Reading a binder against a helix-turn-helix protein, one mutation set at a time

The binder covers a face built mostly from strands and the loops between them. Much of it is acidic, with a lysine to one side and greasy patches in between. The target is a helix-turn-helix domain-containing protein, and the binder is an antibody Fv, made of a VH and a VL chain. Both the structures and the verdicts below are computed; no binding has been measured.

Target sequence: MRMTYEKSTDSAYIYFSKEKNNKIVKTISLNDDMTFNADIDENGNVIGIEILDFKETYGYIPKNIQVESLNDADSLKVYTPAEVAKILKVNSDTVRRYIRTGKIRASRVGKTYRITQKNIEEFLNSTLVK

Starting design: VH: EVHLVESGGGLVQPGRSLRLSCAASGFTSRSDWMHWVRQAPGKGLEWVSDINYSGSSIGYADSVKGRFTVSRDNAKNSLYLQMNSLRGEDTAIYYCAKSTTRTRLKYRGPMNVWGQGTTVTVSS VL: DIQMTQSPILLSASVGDRVTITCRASQSIGYKLNWYQQRTNGSPRLLIYAADNLMSGVPSRFSGSGSGTDFTLTINSLQPDDEADYYCQQDYSETSTTFGAGTRLEIK

A model of the two together, with the target as the first chain:
């Protein structure tokens, strides 16, 4: 995914497709002023978004797009039961019991458990005192 | 919201000239095309001329080439049509219209904003 | 220039009817066909763009279809306010744009 900005026309474009020769068969406007447009290929996929009057609308020129992984990095970070025990301030045997009883979701890798950050968060949310 | 207001219509003798104006408010798009579309009494819509934001692309209907000149002043958000050598068949309501189109494609786009029109009558 | 042939020229129908207006381009224009409504003494209004996309505020009883050379505007459950002239327009050409000759829709 890449973004371009053309200063002479104040237009930005976000490319979703990796292919250079994508054919646009149809453009659909997302607003009545037709300044926010989706390009569609022959398969019905949105392959790009055009944003006209970008600086006029938003007051700045587009800069680098930052991609934030909201849950993926935390979901991919894995802990052992001992590490989770330190986080939760409990004994590691307690964490293993929570895994066996289904209170904490975990994956078995070999003879050990792996717990994701998301699994820990789901446990904490499910045990909230009301 | 964008608004277009045409002016400059009137009664004029054949062979004379008129200059139409269209004042735009509420938009500053660099991707727009502005259009003149006319409608003779009891007839359909006829595209007359258009111009993109920069003035690098200009179109004319064959019926007006050499007689009409379109221009725009982006600082004033205004579109103009200089009509020379007027004929009876130029009698019509003249509409100003705007479309917004892709900067990467030279299509005119749908005309999503229209003025109320100004009447030009060419009669002896 | 791309010629746009619109039919019928005149259409008379009753409230509640389903009506169909057709537009044919002299060459393929893909989906680059727009439909406009013009009521008596009114300015044209964009109804549908890119063959089948309704503008905001247009009743859902209006629909468009087609691609290439043959296009259709359909009005389901005709209402009194739908009495108007209807125009198709191609925006495919890089050098010009053209309207169909129009269809007058009269309500009996």
């Amino acid at each position: 995914m890449r973004m371009t900005y053309e200063k002479s026309t104040d237009s930005a474009y976000i490319y979703f497709s990796k292919e250079k020769n994508n054919k646009i068969v149809k453009t659909i406007s997302l607003n009545d002023d037709m300044t926010f447009n989706a390009d569609i290929d022959e398969n019905g996929n949105v392959i790009g978004i055009e944003i006209l009057d970008f600086k006029e609308t938003y007051g700045y020129i587009p800069k680098n797009i930052q991609v934030e992984s909201l849950n993926d990095a935390d979901s991919l970070k894995v802990y052992t039961p001992a590490e989770v025990a330190k986080i939760l301030k409990v004994n590691s045997d307690t964490v293993r019991r929570y895994i066996r009883t289904g209170k904490i979701r975990a994956s078995r890798v070999g003879k050990t458990y792996r717990i994701t950050q998301k699994n820990i968060e789901e446990f904490l949310n499910s045990t909230l005192v009301k | 919201e964008v608004h277009l207001v045409e002016s400059g219509g009137g009664l004029v003798q054949p062979g004379r000239s008129l200059r139409l104006s269209c004042a735009a408010s509420g938009f500053t798009s660099r991707s727009d095309w502005m259009h003149w579309v006319r409608q003779a009494p009891g007839k359909g819509l006829e595209w007359v001329s258009d111009i993109n934001y920069s003035g690098s692309s200009i179109g004319y209907a064959d019926s007006v080439k050499g007689r009409f000149t379109v221009s725009r002043d982006n600082a004033k958000n205004s579109l103009y049509l200089q009509m020379n050598s007027l004929r009876g068949e130029d009698t019509a309501i003249y509409y100003c219209a705007k479309s917004t189109t892709r900067t990467r494609l030279k299509y005119r786009g749908p005309m999503n904003v229209w003025g109320q029109g100004t009447t030009v009558t060419v009669s002896s | 220039d791309i010629q746009m042939t619109q039919s019928p020229i005149l259409l008379s129908a009753s409230v509640g009817d389903r009506v169909t207006i057709t537009c044919r381009a002299s060459q393929s224009i893909g989906y680059k066909l727009n439909w406009y409504q013009q009521r008596t003494n009114g300015s044209p209004r964009l109804l549908i763009y890119a063959a089948d996309n309704l503008m905001s505020g247009v009743p859902s009883r209006f629909s468009g279809s087609g691609s290439g050379t043959d296009f259709t505007l359909t009005i389901n459950s005709l209402q009194p306010d739908d009495e108007a002239d209807y125009y198709c327009q191609q925006d495919y050409s890089e050098t010009s744009t053209t309207f169909g000759a129009g269809t007058r829709l009269e309500i009996k």

Numbers run sequentially along each chain. At the start, VH Arg102 pairs with target Asp39 and Glu50, VL Asp52 pairs with target Lys26, and VL Tyr49 lies against target Ile28 and Met34. Each candidate is compared with the current lead, which at first is the starting design.

1. Q: What follows from VH arginine 30 to serine, VH arginine 102 to glycine, VL tyrosine 49 to tryptophan and VL serine 56 to arginine? Arg30 touches target Lys7 and Thr9, Arg102 holds Asp39 and Glu50, Tyr49 packs on Ile28, Ser29 and Met34, and Ser56 bonds to Asp32 through its backbone.
A: The candidate is much less likely to bind, by the model, and the lead stays. No trustworthy placement emerges, so new contacts can't be read. Glycine's lack of charge opposite two acids may contribute, but the four mutations are not separated.

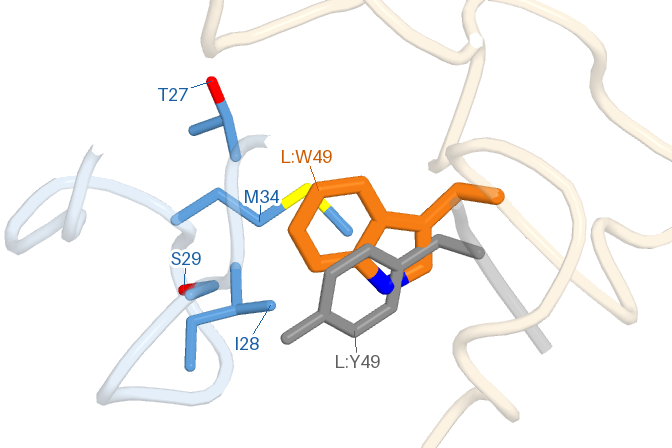
VL tyrosine 49 to tryptophan near target Thr27, Ile28, Ser29 and Met34, with the old side chain gray, the new one orange and the target blue. These views use one predicted model apiece and draw its polar contacts as dashes; only those that persist from model to model count as bonds in the text.

2. Q: What if VH arginine 30 becomes threonine, VH arginine 102 lysine, VH threonine 103 lysine and VL tyrosine 31 glutamate? Thr103 only grazes target Thr9, while Tyr31 packs on Val25 and Lys26; the two arginines do the work described above.
A: This is expected to hurt badly, and the lead is unchanged. Again the model offers no dependable placement. Lysine 102 keeps the positive charge, so charge loss there cannot be the explanation, and the contacts do not supply another.

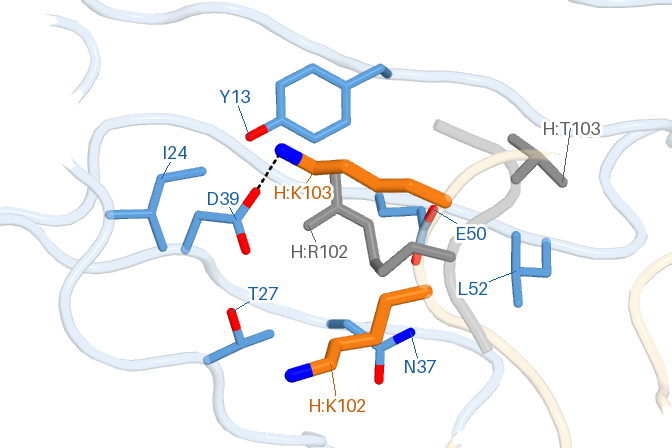
VH arginine 102 to lysine and threonine 103 to lysine, near target Asp39, Glu50 and Tyr13.

3. Q: Now only two mutations: VH arginine 30 to threonine and VL tyrosine 49 to isoleucine. Tyr49 also hydrogen-bonds to the backbone of target Ser29. Can isoleucine stand in?
A: By the model, the pair makes binding far less likely, so the lead remains the starting design. The pose is too uncertain to read. Isoleucine has neither an aromatic ring nor a polar side-chain group, which may matter here, though threonine 30 shares the suspicion.

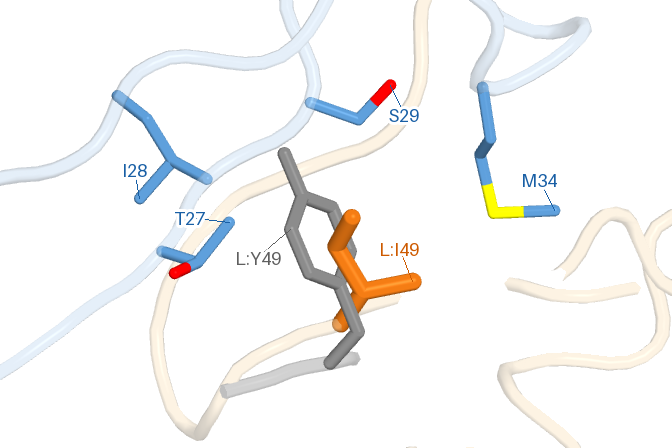
VL tyrosine 49 to isoleucine beside target Thr27, Ile28, Ser29 and Met34.

4. Q: Consider VH serine 29 to arginine, VH threonine 100 to lysine, VH threonine 103 to lysine and VL asparagine 53 to serine. Ser29 hydrogen-bonds to target Asp53, Thr100 packs on Met34, Thr103 grazes Thr9, and Asn53 packs on Ile28.
A: The set is expected to help, and all four mutations carry forward. Arg29 pairs with target Glu56, Lys100 with Asp53 and Lys103 with Glu6, while Ser53 makes only slight contact. Added positive charge on an acidic surface is the likely reason, even though Arg102 loses its pairings with Asp39 and Glu50.

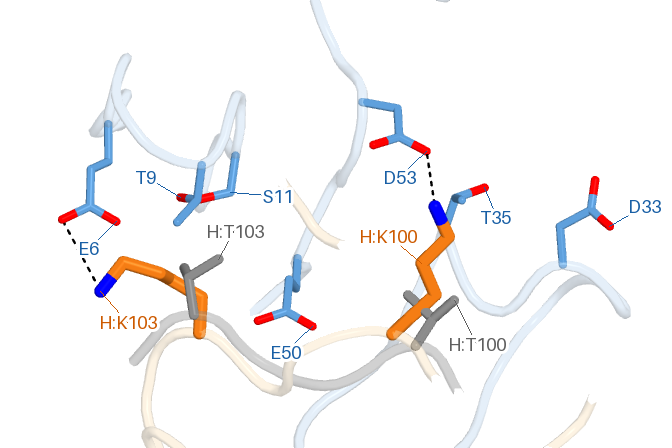
VH threonine 100 to lysine and threonine 103 to lysine, near target Glu6, Glu50 and Asp53.

5. Q: Do the new lysines need to be lysines? The next candidate has VH lysine 100 to histidine, VH lysine 103 to leucine and VH asparagine 112 to tryptophan. Asn112 packs on target Met34 and hydrogen-bonds to the backbone of Asp32.
A: It is less likely to bind, by the model, and the current lead holds. Leu103 finds Tyr13 and Leu52 but, being uncharged, cannot pair with Glu6. His100 bonds to the backbone of Asp33 instead of pairing with Asp53, and Trp112 packs on Asp33 and Met34. Lost charge pairing probably outweighs the added packing.

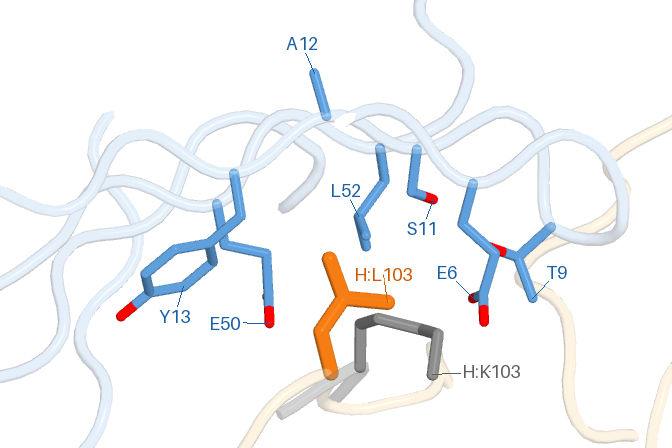
VH lysine 103 to leucine near target Glu6, Tyr13, Glu50 and Leu52.

6. Q: What do VH arginine 29 to asparagine, VH arginine 104 to leucine, VH asparagine 112 to serine and VL aspartate 52 to glutamate change? Arg104 packs on target Tyr13, Tyr15 and Ile24 and hydrogen-bonds to Tyr13 and Asn22; Asp52 pairs with Lys26.
A: The mutations are expected to hurt, so none is kept. Leu104 merely brushes Tyr15, Asn29 keeps Asp53 but loses Glu56, and Ser112 hardly meets Met34. Glu52 still pairs with Lys26. Leucine's inability to hydrogen-bond through its side chain may explain part of the loss.

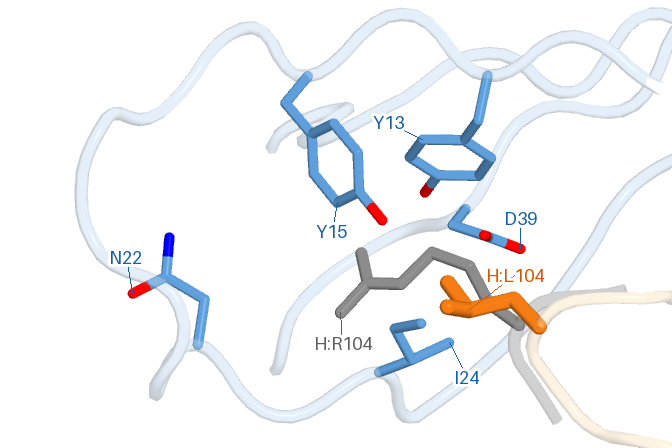
VH arginine 104 to leucine near target Tyr13, Tyr15, Asn22 and Ile24.

7. Q: Suppose VH arginine 30 becomes asparagine, VH arginine 102 tyrosine and VL serine 53 phenylalanine. In the lead, Arg30 packs on target Ser8, Thr9 and Asp10 and bonds to the backbone of Lys7; Arg102 touches Thr27 and Ser29; Ser53 has only light contact.
A: Worse, the model predicts, and the lead stands. Phe53 gains packing on Ile28 and Tyr102 stays on Thr27, but Asn30 only skims its neighbours. The shorter, uncharged side chain at 30 is one plausible cause among three.

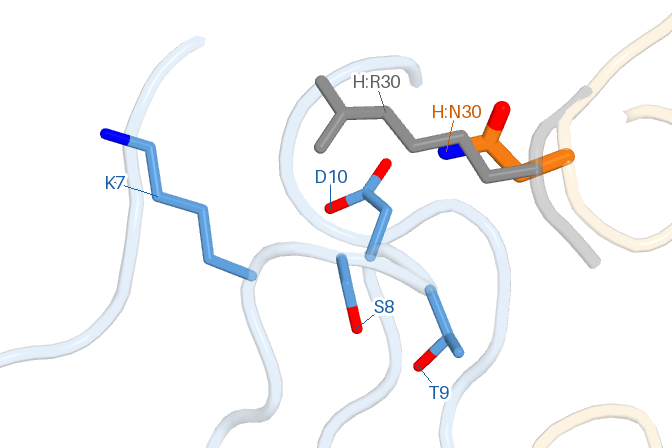
VH arginine 30 to asparagine near target Lys7, Ser8, Thr9 and Asp10.

8. Q: Two positions now return to their starting residues, VH arginine 29 to serine and VH lysine 100 to threonine, joined by VH lysine 106 to proline. Arg29 pairs with target Glu56 and Lys100 with Asp53; Lys106 has no steady contact.
A: Binding is less likely, by the model, and the lead keeps its arginine and lysines. Ser29 bonds to Asp53 and Thr100 packs on Met34, but both charge pairs vanish, which is the likely reason. Pro106 still touches nothing steadily, though its effect is not isolated.

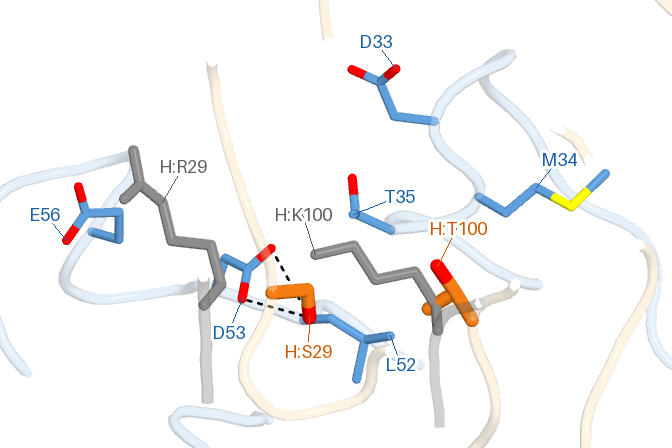
VH lysine 100 to threonine and arginine 29 to serine, near target Met34, Asp53 and Glu56.

9. Q: Over on VL, tyrosine 31 changes to phenylalanine and aspartate 52 to asparagine. Tyr31 packs on target Lys26, and Asp52 forms a salt bridge with the same lysine. Is giving up that charge affordable?
A: The pair is expected to help, and both mutations join the current lead. Phe31 now packs on Ile24 and Val25, while Asn52 keeps a hydrogen bond to Lys26. A ring without a hydroxyl suits greasy neighbours, which may be the gain, but the two changes are not tested apart.

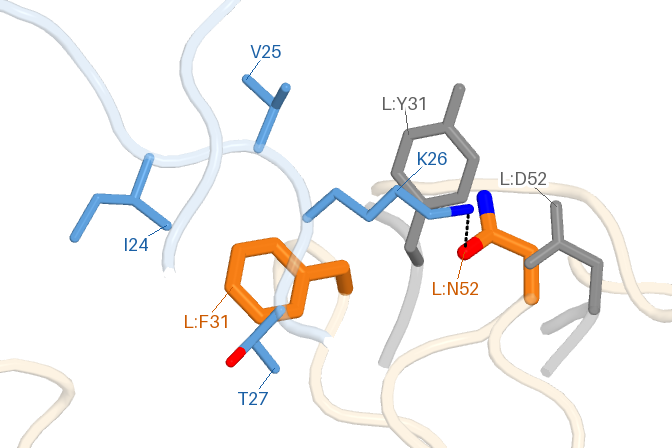
VL tyrosine 31 to phenylalanine and aspartate 52 to asparagine, near target Ile24, Val25 and Lys26.

10. Q: What of VH arginine 30 to serine, VH arginine 104 to glycine, VH tyrosine 107 to arginine and VH arginine 108 to proline? Arg30 and Arg104 hold the contacts already described, Tyr107 grazes target Thr27, and Arg108 has no steady contact.
A: The model expects this to hurt, and the lead is unchanged. Ser30 bonds to the backbone of Thr9 and Asp10, but Gly104 barely meets Glu6, and neither Arg107 nor Pro108 makes steady contact. Glycine has no side chain to cover Tyr13, Tyr15 and Ile24, a likely part of the cost.

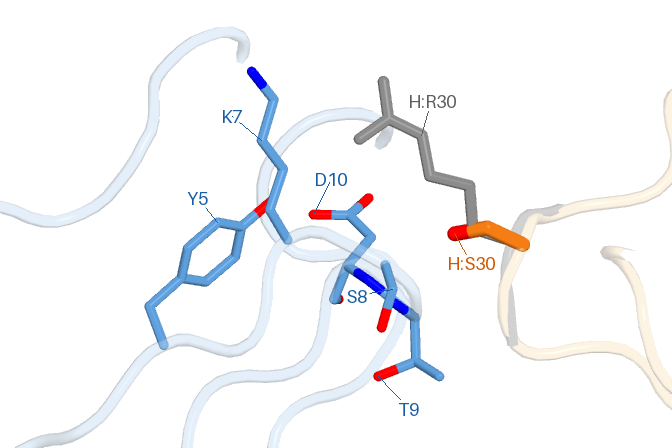
VH arginine 30 to serine near target Lys7, Ser8, Thr9 and Asp10.

11. Q: Serine 30 returns in new company: VH arginine 30 to serine, VH threonine 101 to phenylalanine and VL methionine 55 to tyrosine. Thr101 packs on target Thr9, and Met55 on Met34.
A: This candidate is more likely to bind, by the model, and becomes the current lead with all three mutations. Ser30 hydrogen-bonds to Glu56 and, through its backbone, to Asp53 and Glu56. Tyr55 still packs on Met34, while Phe101 only grazes Leu52. Serine's small, polar side chain may suit this acidic corner, but no mutation is isolated.

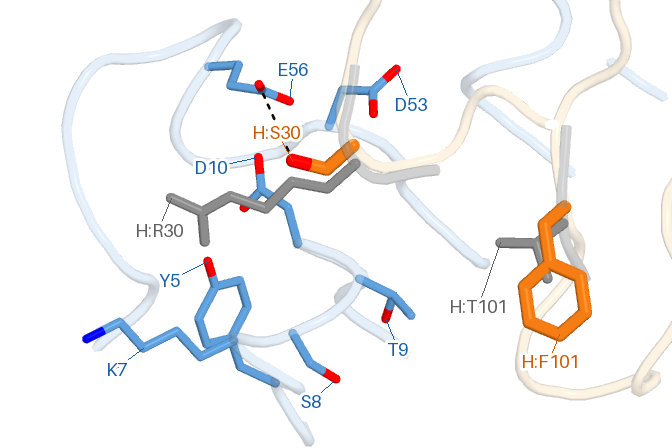
VH arginine 30 to serine and threonine 101 to phenylalanine, near target Thr9, Asp53 and Glu56.

12. Q: Next come VH arginine 102 to isoleucine, VH arginine 104 to tyrosine, VH asparagine 112 to glycine and VL phenylalanine 31 to tryptophan. In this lead Arg102 again pairs with target Asp39 and Glu50, and Asn112 packs on Met34.
A: A large loss is predicted, and nothing carries forward. Ile102 only skims its old partners, Gly112 has no steady contact, and Trp31 moves to Thr27. Tyr104 keeps its predecessor's contacts. Isoleucine cannot answer two acids with charge, a likely contributor.

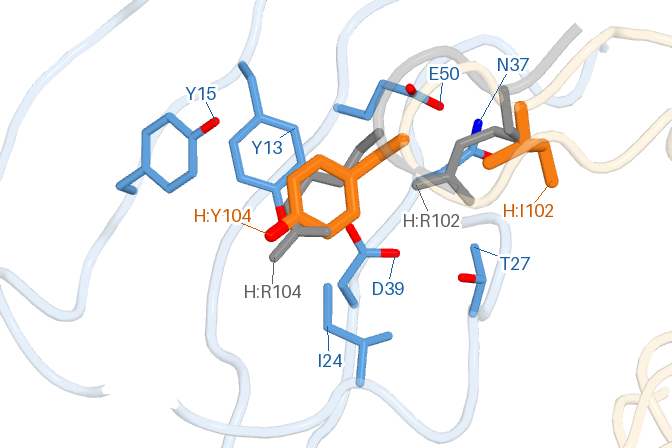
VH arginine 104 to tyrosine and arginine 102 to isoleucine, near target Tyr13, Asp39 and Glu50.

13. Q: Tyrosine 104 is tried again, as VH arginine 104 to tyrosine, with VH serine 30 to tyrosine, VH leucine 105 to threonine and VL tyrosine 55 to glutamine. Leu105 packs on target Ile24 and Thr27.
A: The set is expected to hurt severely, and the lead survives. Tyr30 packs on Thr9 and Asp10 but loses the bonds to Asp53 and Glu56. Thr105 and Gln55 barely reach Ile24 and Met34, perhaps because both are more polar than those neighbours favor. Tyr104 again retains its contacts, so they do not incriminate it.

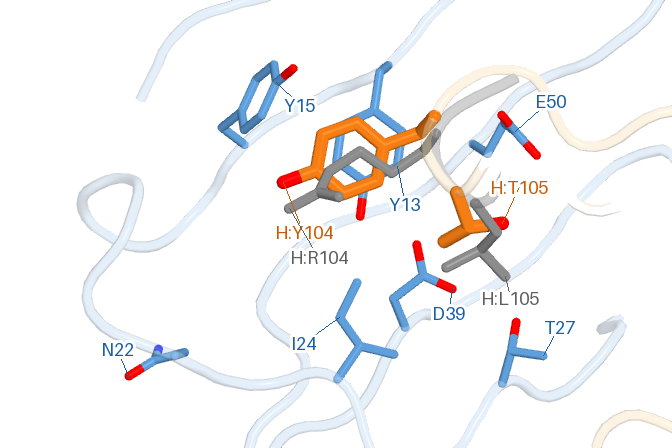
VH arginine 104 to tyrosine and leucine 105 to threonine, near target Tyr13, Ile24 and Thr27.

14. Q: Does CDR-L3 matter? VL serine 93 changes to aspartate and VL serine 96 to histidine; neither serine has steady contact with the target.
A: The model sees practically no difference, and the lead is retained. The new residues touch nothing steadily either, which fits the flat result.

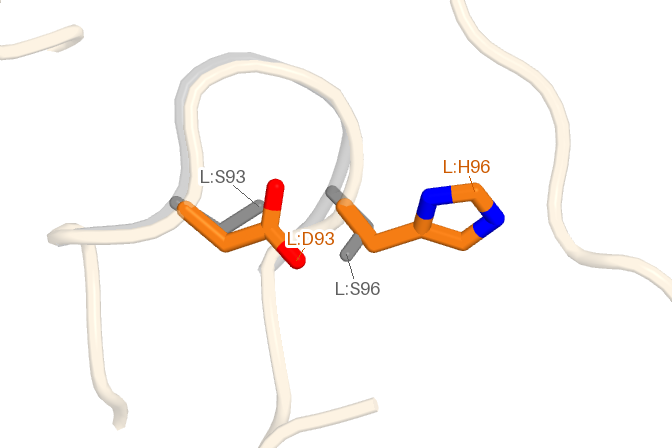
VL serine 93 to aspartate and serine 96 to histidine, with no target residue close enough to be drawn.

15. Q: Finally, VL serine 93 to aspartate is paired with VH arginine 108 to proline. Neither original residue has steady contact with the target.
A: Binding is predicted to be less likely, so the lead stays. Contacts do not explain this. Aspartate 93 made little difference in its earlier pairing, so proline 108 is the likelier cause, perhaps because proline restricts the loop's backbone.

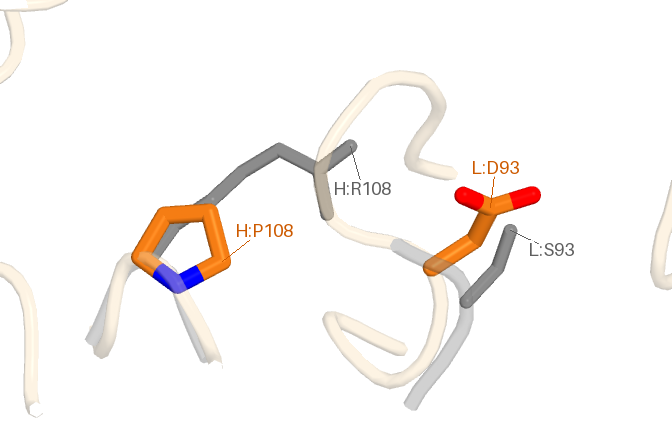
VH arginine 108 to proline and VL serine 93 to aspartate, with no target residue close enough to be drawn.

The overall best is the lead from candidate 11, modelled as far stronger than the start. It carries VH Arg29, Ser30, Lys100, Phe101 and Lys103, and VL Phe31, Asn52, Ser53 and Tyr55.

Best design: VH: EVHLVESGGGLVQPGRSLRLSCAASGFTRSSDWMHWVRQAPGKGLEWVSDINYSGSSIGYADSVKGRFTVSRDNAKNSLYLQMNSLRGEDTAIYYCAKSKFRKRLKYRGPMNVWGQGTTVTVSS VL: DIQMTQSPILLSASVGDRVTITCRASQSIGFKLNWYQQRTNGSPRLLIYAANSLYSGVPSRFSGSGSGTDFTLTINSLQPDDEADYYCQQDYSETSTTFGAGTRLEIK

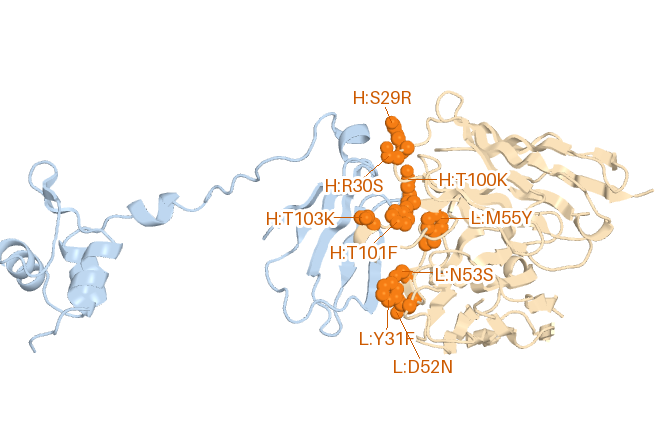
The whole complex, target pale blue and binder pale orange, with side chains that differ from the start as orange spheres.

What does this target want from a binder? The predictions favor positive charge on VH against its acids: Arg29 near Asp53 and Glu56, Lys100 at Asp53, Arg102 at Asp39 and Glu50, and Lys103 at Glu6. Charge alone is not enough, since lysine at 102 appears in a failed set. Position 30 favors small, polar serine in the best design, although serine also appears in losing sets. Arg104 is best left alone: leucine, glycine and tyrosine all sit in losing sets, even where tyrosine keeps the contacts.

The greasy patches favor Leu105 at Ile24, VL Phe31 at Ile24 and Val25, and VL Tyr49 and Tyr55 around Met34. VH Asn112 also packs there, and its replacements appear only in losing sets. Avoid proline at VH 108, and expect little from the CDR-L3 changes tried. Most mutations came in groups, so these are leanings of the model, not isolated effects.